The target is the archaeal large ribosomal subunit protein uL29.

Target sequence: MPILRMSQIREMSREDQERRLEEFRTELSKVKTMIKAGGSIENPGRVKALKKTIARVLTVMREEELAS

Starting antibody Fv, numbered sequentially along each chain (H: for heavy, L: for light, no prefix for the target): VH: QVQLVQSGAEVKKPGSSVKVSCKASGGTFSTSWIHWVRQAPGQGLEWMGGIDVGDDDTDYNQRFKGRVTITADESTSTAYMELSSLRSEDTAVYYCARPIDDEGTKSIWAYWGQGTLVTVSS VL: DIVMTQTPLSLSVTPGQPASISCRSSQSLSSEKKITYVHWYLQKPGQSPQLLIYFGSNRFSGVPDRFSGSGSGTDFTLKISRVEAEDVGVYYCMQGLSDPITFGQGTKLEIK

Nothing here is measured in a lab: every structure and every outcome is a computed prediction.

## Trial 1: H:I100

Does binding to the target get worse or better with H:I100->A?

Result: Much worse, according to the prediction. H:I100, in CDR-H3, only grazes the target's L66, yet with alanine there the antibody can no longer be placed reliably on the target. So slight a contact does not explain the loss; the larger side chain may support the loop's shape. The starting design remains the running best.

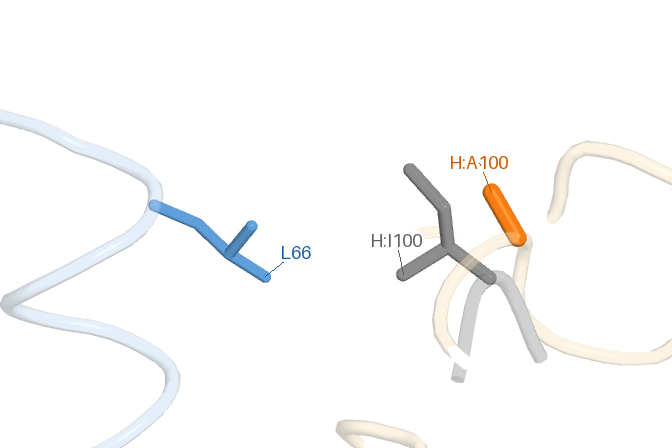
H:I100->A beside L66, with the old side chain in gray, the new one in orange and the target in blue. Here and below, any dashes link polar atoms that lie close in one sampled model; the text follows the consensus of the predictions, so the two can differ.

## Trial 2: H:I108 and L:N58

Is H:I108->F with L:N58->G an upgrade or a downgrade for binding?

Result: A predicted downgrade. H:I108 brushes L66, while L:N58 sits at the edge of L66, A67 and S68. The variant has no dependable bound structure, and these marginal contacts do not reveal which mutation is responsible. Neither is kept.

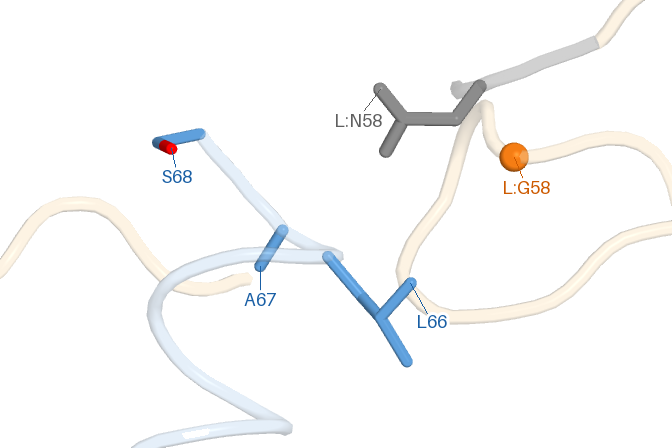
L:N58->G near the target's L66, A67 and S68.

## Trial 3: H:G104 and L:L97

Is H:G104->Y with L:L97->W an improvement over the running best?

Result: Yes, a predicted improvement. H:G104 hardly reaches T59 and R62, whereas the tyrosine rests against L58 and makes a backbone hydrogen bond to T59. In CDR-L3, the tryptophan retains the backbone hydrogen bond to R10 and adds packing against it.

Nearby, H:T105 shifts from E63 to R62, H:S107 gains a hydrogen bond to E63, and the L:G96 backbone gains one to R10, while L:Y37 loses its hydrogen bonds to both. Either new ring could help by covering more target surface. Both mutations are carried forward.

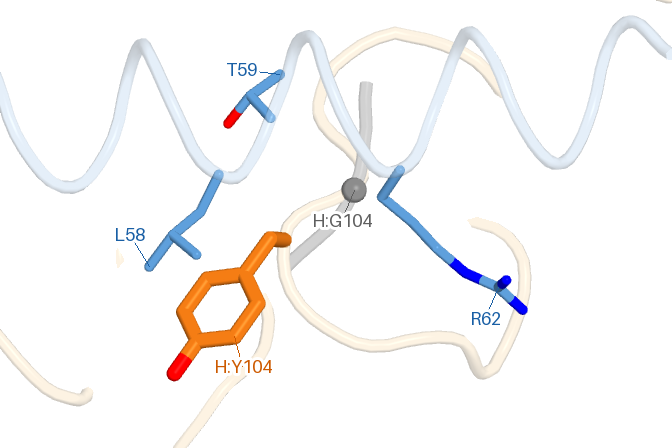
H:G104->Y with the target's L58, T59 and R62.

## Trial 4: L:Y37 and L:N58

Does L:Y37->H with L:N58->D enhance binding?

Result: No, it sharply reduces predicted binding. L:Y37 lies against R10, and L:N58 only skims A67. No convincing complex emerges for the variant. Histidine may cover the arginine less well, or aspartate may be unwelcome near the target's acidic C-terminal stretch. The running best stands.

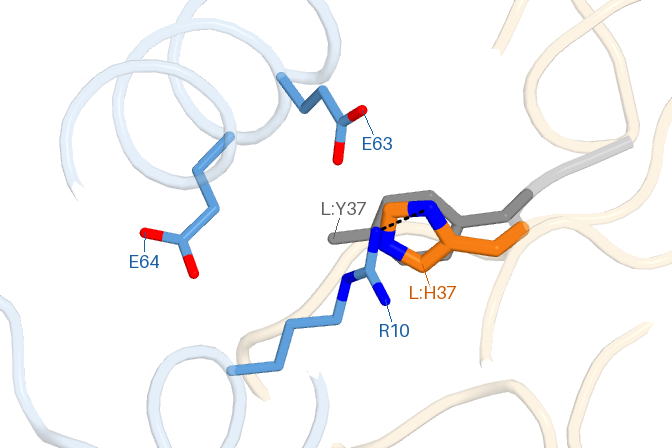
L:Y37->H with the target's R10, E63 and E64.

## Trial 5: H:D59 and H:K106

Does H:D59->N with H:K106->F rate as positive, negative or null for affinity?

Result: Null, by the prediction. Neutralizing H:D59 removes its salt bridge to K52. Position H:106 goes from faint contact with T59 and E63 to a backbone hydrogen bond with E63, but H:Y104 loses its bond to T59 and H:T105 leaves R62. Gains and losses may cancel, and the pair is not kept.

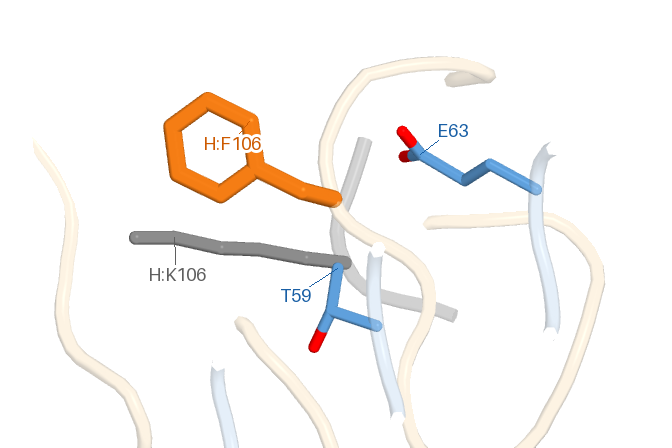
H:K106->F near the target's T59 and E63.

## Trial 6: L:K33 and L:F55

Does binding get worse or better with L:K33->W and L:F55->L?

Result: It is expected to get much worse. L:K33 lies along E64, forms a salt bridge with it and hydrogen-bonds to the M12 backbone. L:F55 covers E63, L66 and A67. The variant's placement is uncertain, but tryptophan cannot supply the positive charge, and leucine lacks the broad aromatic face. Both mutations are dropped.

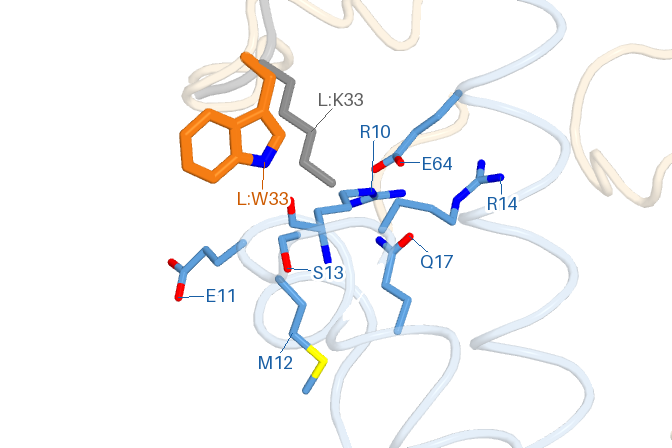
L:K33->W, overlaid on the earlier design's pose, with target residues including M12 and E64.

## Trial 7: H:D55

For binding to the target, is H:D55->F an upgrade or a downgrade?

Result: A predicted upgrade. The aspartate in CDR-H2 scarcely meets A55, while phenylalanine settles against K51, I54, A55 and L58. This helical patch is largely nonpolar, counting the lysine's hydrocarbon stem, so it probably suits a hydrophobic ring better than a carboxylate.

Elsewhere, H:K106 and H:S107 gain backbone hydrogen bonds to E63, and H:T105 loses its packing against R62. H:F55 joins the running best.

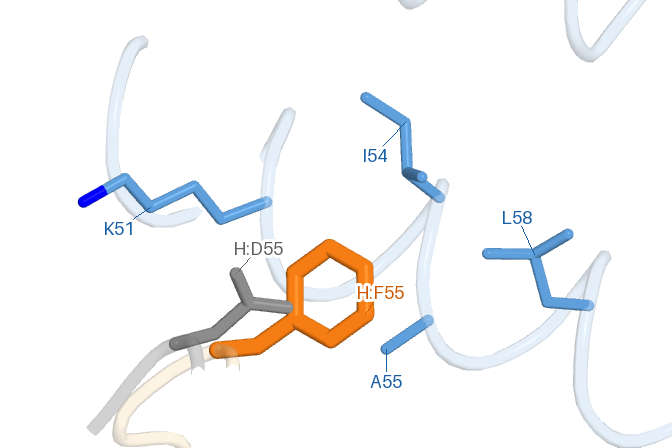
H:D55->F with the target's K51, I54, A55 and L58.

## Trial 8: H:F55

Is H:F55->Y an improvement over the running best?

Result: No, predicted binding is on par. Tyrosine covers the same K51, I54, A55 and L58. The ring seems to do the work, with the hydroxyl tolerated but adding nothing evident. Phenylalanine stays.

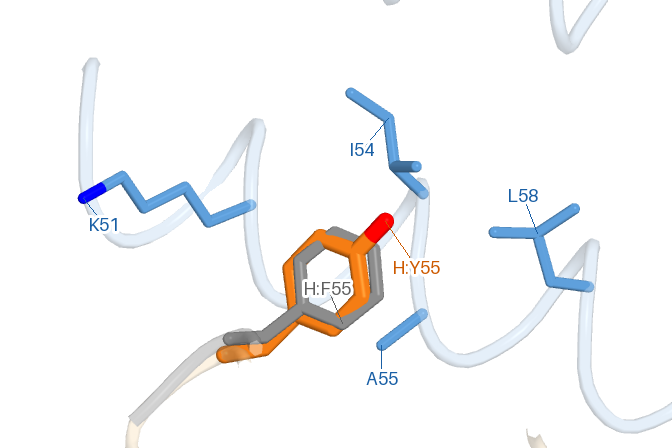
H:F55->Y with the target's K51, I54, A55 and L58.

## Trial 9: H:T58 and H:E103

Does H:T58->I with H:E103->L enhance binding?

Result: No, modelled binding is essentially unaltered. Position H:58 gives up a backbone hydrogen bond to K52, while leucine at H:103 leans on R62, which the glutamate only brushed. This may be an even trade, or both contacts may be minor. Neither mutation is kept.

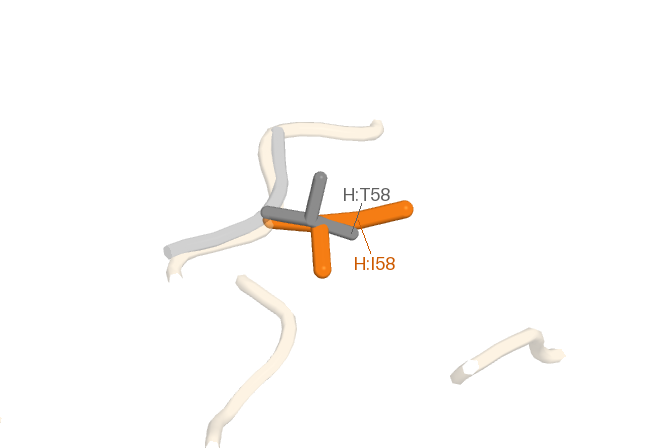
H:T58->I, with no target residue close enough to draw.

## Trial 10: L:I35 and L:G96

Is L:I35->R with L:G96->M positive, negative or null for affinity?

Result: Strongly negative, as computed. L:I35 fits against E64 and A67, and the L:G96 backbone hydrogen-bonds to R10. The variant yields no trustworthy arrangement to inspect. Arginine may fit poorly where a compact hydrophobic residue sat, or methionine may crowd the loop beside R10. The running best is unchanged.

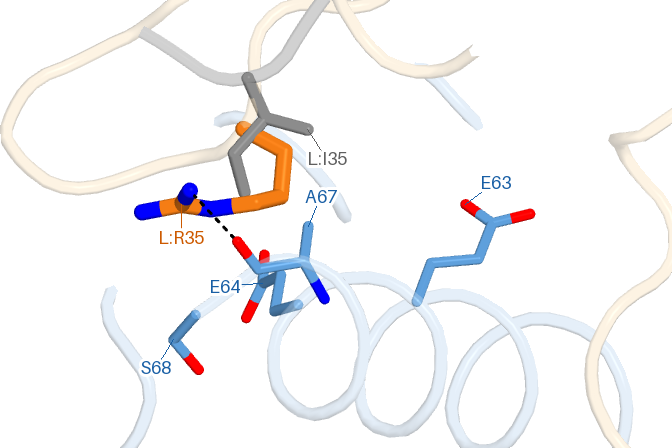
L:I35->R with the target's E63, E64, A67 and S68.

## Trial 11: H:S107

Does binding get worse or better with H:S107->T?

Result: Most likely neither, the prediction says. Serine hydrogen-bonds to E63 through both its backbone and its side chain, while threonine makes only glancing contact. The contacts do not explain why losing these bonds costs so little. Serine is retained.

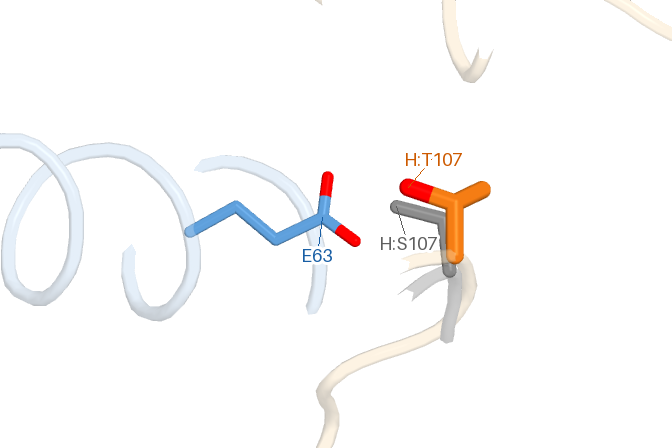
H:S107->T beside the target's E63.

## Trial 12: H:D59 and L:K33

Is H:D59->S with L:K33->R an upgrade or a downgrade?

Result: A downgrade in predicted binding. Serine loses the salt bridge to K52, arginine reproduces the lysine's contacts with M12 and E64, and H:I100 gains packing against L66.

The missing salt bridge is a tempting culprit, but trial 5 loses it too, with no net cost. The bulkier arginine may therefore matter in a way the contacts do not show. Both mutations are set aside.

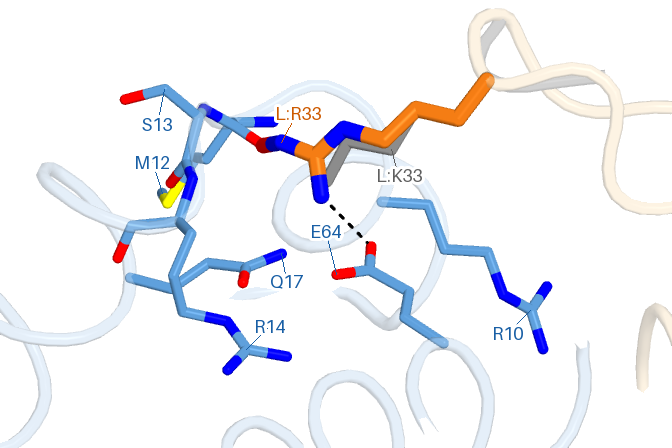
L:K33->R among target residues including M12, R14 and E64.

## Trial 13: H:T58 and L:F55

Does H:T58->W with L:F55->K improve on the running best?

Result: No, it is a large predicted step backward. H:T58 bonds to K52 through its backbone, and L:F55 spreads over E63, L66 and A67. The variant has no well-defined binding mode. A charged lysine probably suits L66 and A67 poorly, though the bulky tryptophan could also contribute. Neither is kept.

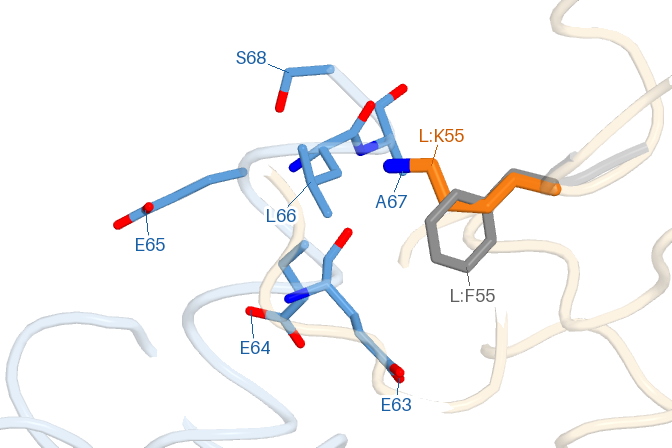
L:F55->K, overlaid on the earlier design's pose, beside target residues E63 through S68.

## Trial 14: H:T105 and L:N58

Does H:T105->V with L:N58->K enhance binding?

Result: Yes, it enhances predicted binding. Valine sits against E63 and L66 just as threonine does, with a methyl group replacing the hydroxyl. L:N58 has no consistent target contact at this point, whereas the longer lysine reaches A67.

A less polar neighbor for L66 could help, as could the added reach and positive charge near an acidic helix end. The trial cannot separate these effects, and both mutations enter the running best.

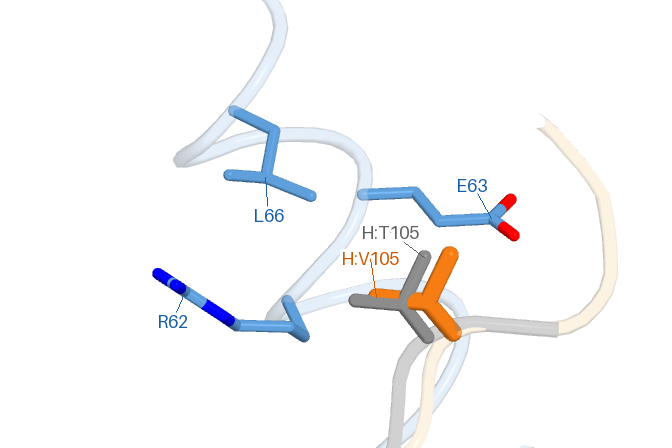
H:T105->V with the target's R62, E63 and L66.

## Trial 15: L:Y37 and L:W97

Does L:Y37->E with L:W97->Y rate as positive, negative or null?

Result: Strongly negative for predicted affinity. Both original rings press against R10, and with both replaced the complex becomes uncertain. Glutamate might look like a natural partner for arginine, but it removes an aromatic surface and may be repelled by nearby E63 and E64. The pair is dropped.

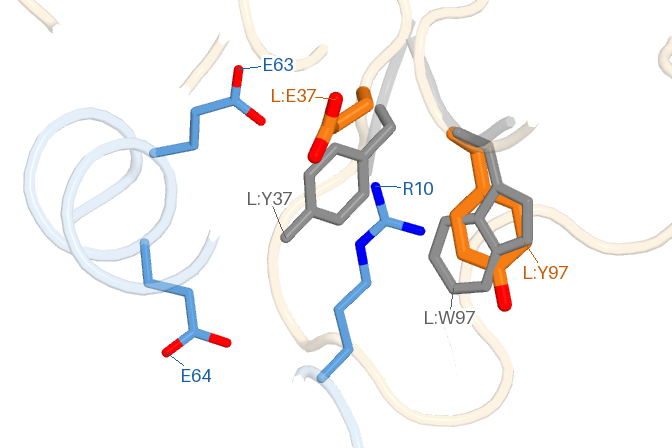
L:Y37->E and L:W97->Y, overlaid on the earlier design's pose, with the target's R10, E63 and E64.

## Trial 16: H:T58 and H:Y104

Does binding get worse or better with H:T58->Q and H:Y104->W?

Result: Neither, as modelled. Glutamine makes a backbone hydrogen bond to K52, which H:T58 now only grazes. Tryptophan preserves the tyrosine's packing against L58 and R62 but loses the backbone bond to T59, and H:K106 comes close to the similarly charged R56. Either ring seems able to cover this site. The running best stays.

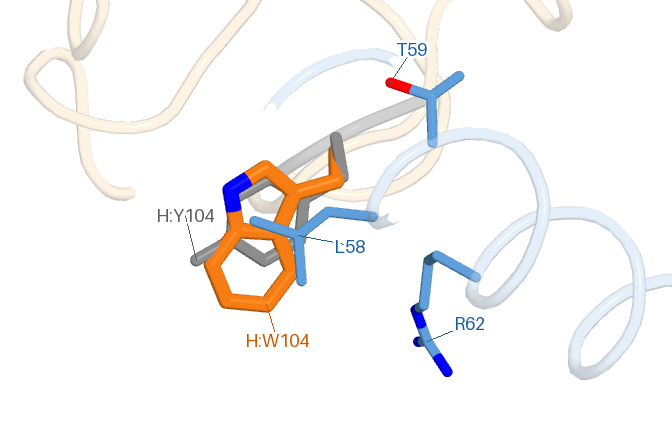
H:Y104->W with the target's L58, T59 and R62.

## Trial 17: H:F55 and H:E103

Is H:F55->L with H:E103->Q an upgrade or a downgrade?

Result: Neither; it is a predicted sideways move. Leucine keeps the contact with A55 but gives up K51 and L58, while H:103 remains at the fringe of R62. Together with trials 7 and 8, this suggests that hydrophobic character at H:55 matters more than the ring itself. Neither mutation is carried forward.

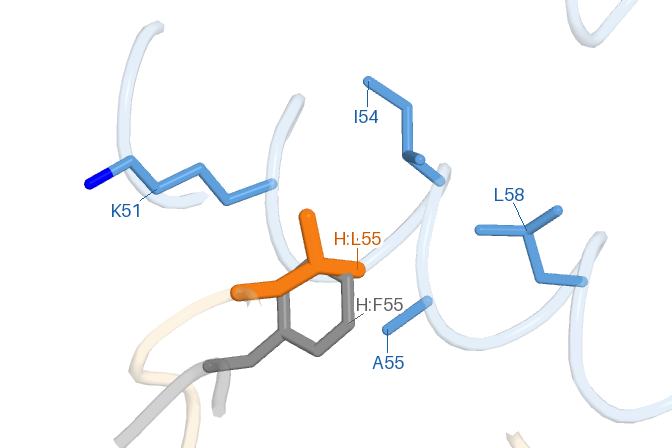
H:F55->L with the target's K51, I54, A55 and L58.

## Trial 18: L:K33 and L:Y37

Is L:K33->S with L:Y37->Q an improvement over the running best?

Result: No, predicted binding takes a large step backward. The short serine loses the lysine's hold on M12 and E64. Glutamine still lies against R10 and adds a hydrogen bond to E63. Meanwhile, the R62 salt bridge passes from H:D101 to H:D102, and H:V105 comes away from L66. Losing the lysine is a plausible cause, though the missing ring may share the blame. Both mutations are dropped.

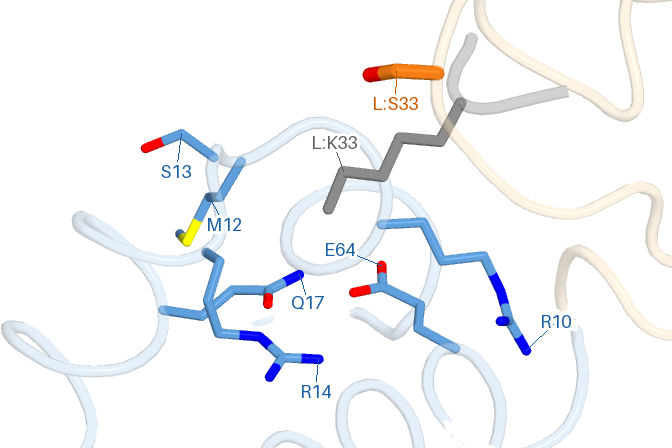
L:K33->S among target residues including R10, M12 and E64.

## The overall best

The best design carries H:D55->F, H:G104->Y, H:T105->V, L:N58->K and L:L97->W. It is predicted to bind far better than the start, with moderate confidence in the modelled interface.

Final sequence: VH: QVQLVQSGAEVKKPGSSVKVSCKASGGTFSTSWIHWVRQAPGQGLEWMGGIDVGFDDTDYNQRFKGRVTITADESTSTAYMELSSLRSEDTAVYYCARPIDDEYVKSIWAYWGQGTLVTVSS VL: DIVMTQTPLSLSVTPGQPASISCRSSQSLSSEKKITYVHWYLQKPGQSPQLLIYFGSKRFSGVPDRFSGSGSGTDFTLKISRVEAEDVGVYYCMQGWSDPITFGQGTKLEIK

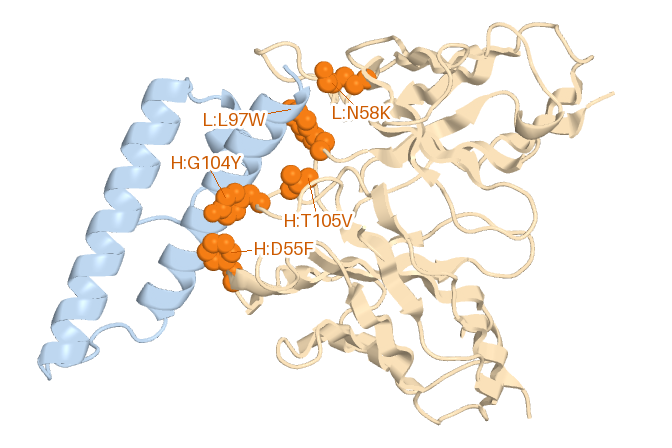
The whole final complex, with the target in pale blue, the binder in pale orange and side chains that differ from the start as orange spheres.

## What this target wants

On the heavy chain, the predictions favor hydrophobic cover along the target helix. The clearest case is H:55, facing A55 and its neighbors, where phenylalanine beats aspartate and tyrosine or leucine appears acceptable. The favored design also has an aromatic H:104 over L58 and R62 and a valine at H:105 against E63 and L66, though each arrives with a light chain mutation. H:D57 and H:D59 pair with K52, and H:D101 with R62. H:I100 should not be trimmed to alanine, however slight its contact looks, while H:58, H:103 and H:107 tolerate some change.

On the light chain, the predictions favor aromatic L:Y37 and L:W97 around R10, lysine at L:33 bridging M12 and E64, and hydrophobic L:I35 and L:F55 against the end of the helix, with L:K58 reaching A67. They argue against charged replacements at L:35, L:37 or L:55, against giving up those tyrosine and phenylalanine rings, and against replacing L:K33. These warnings all come from paired mutations, so they apply more firmly to the cluster than to any one residue.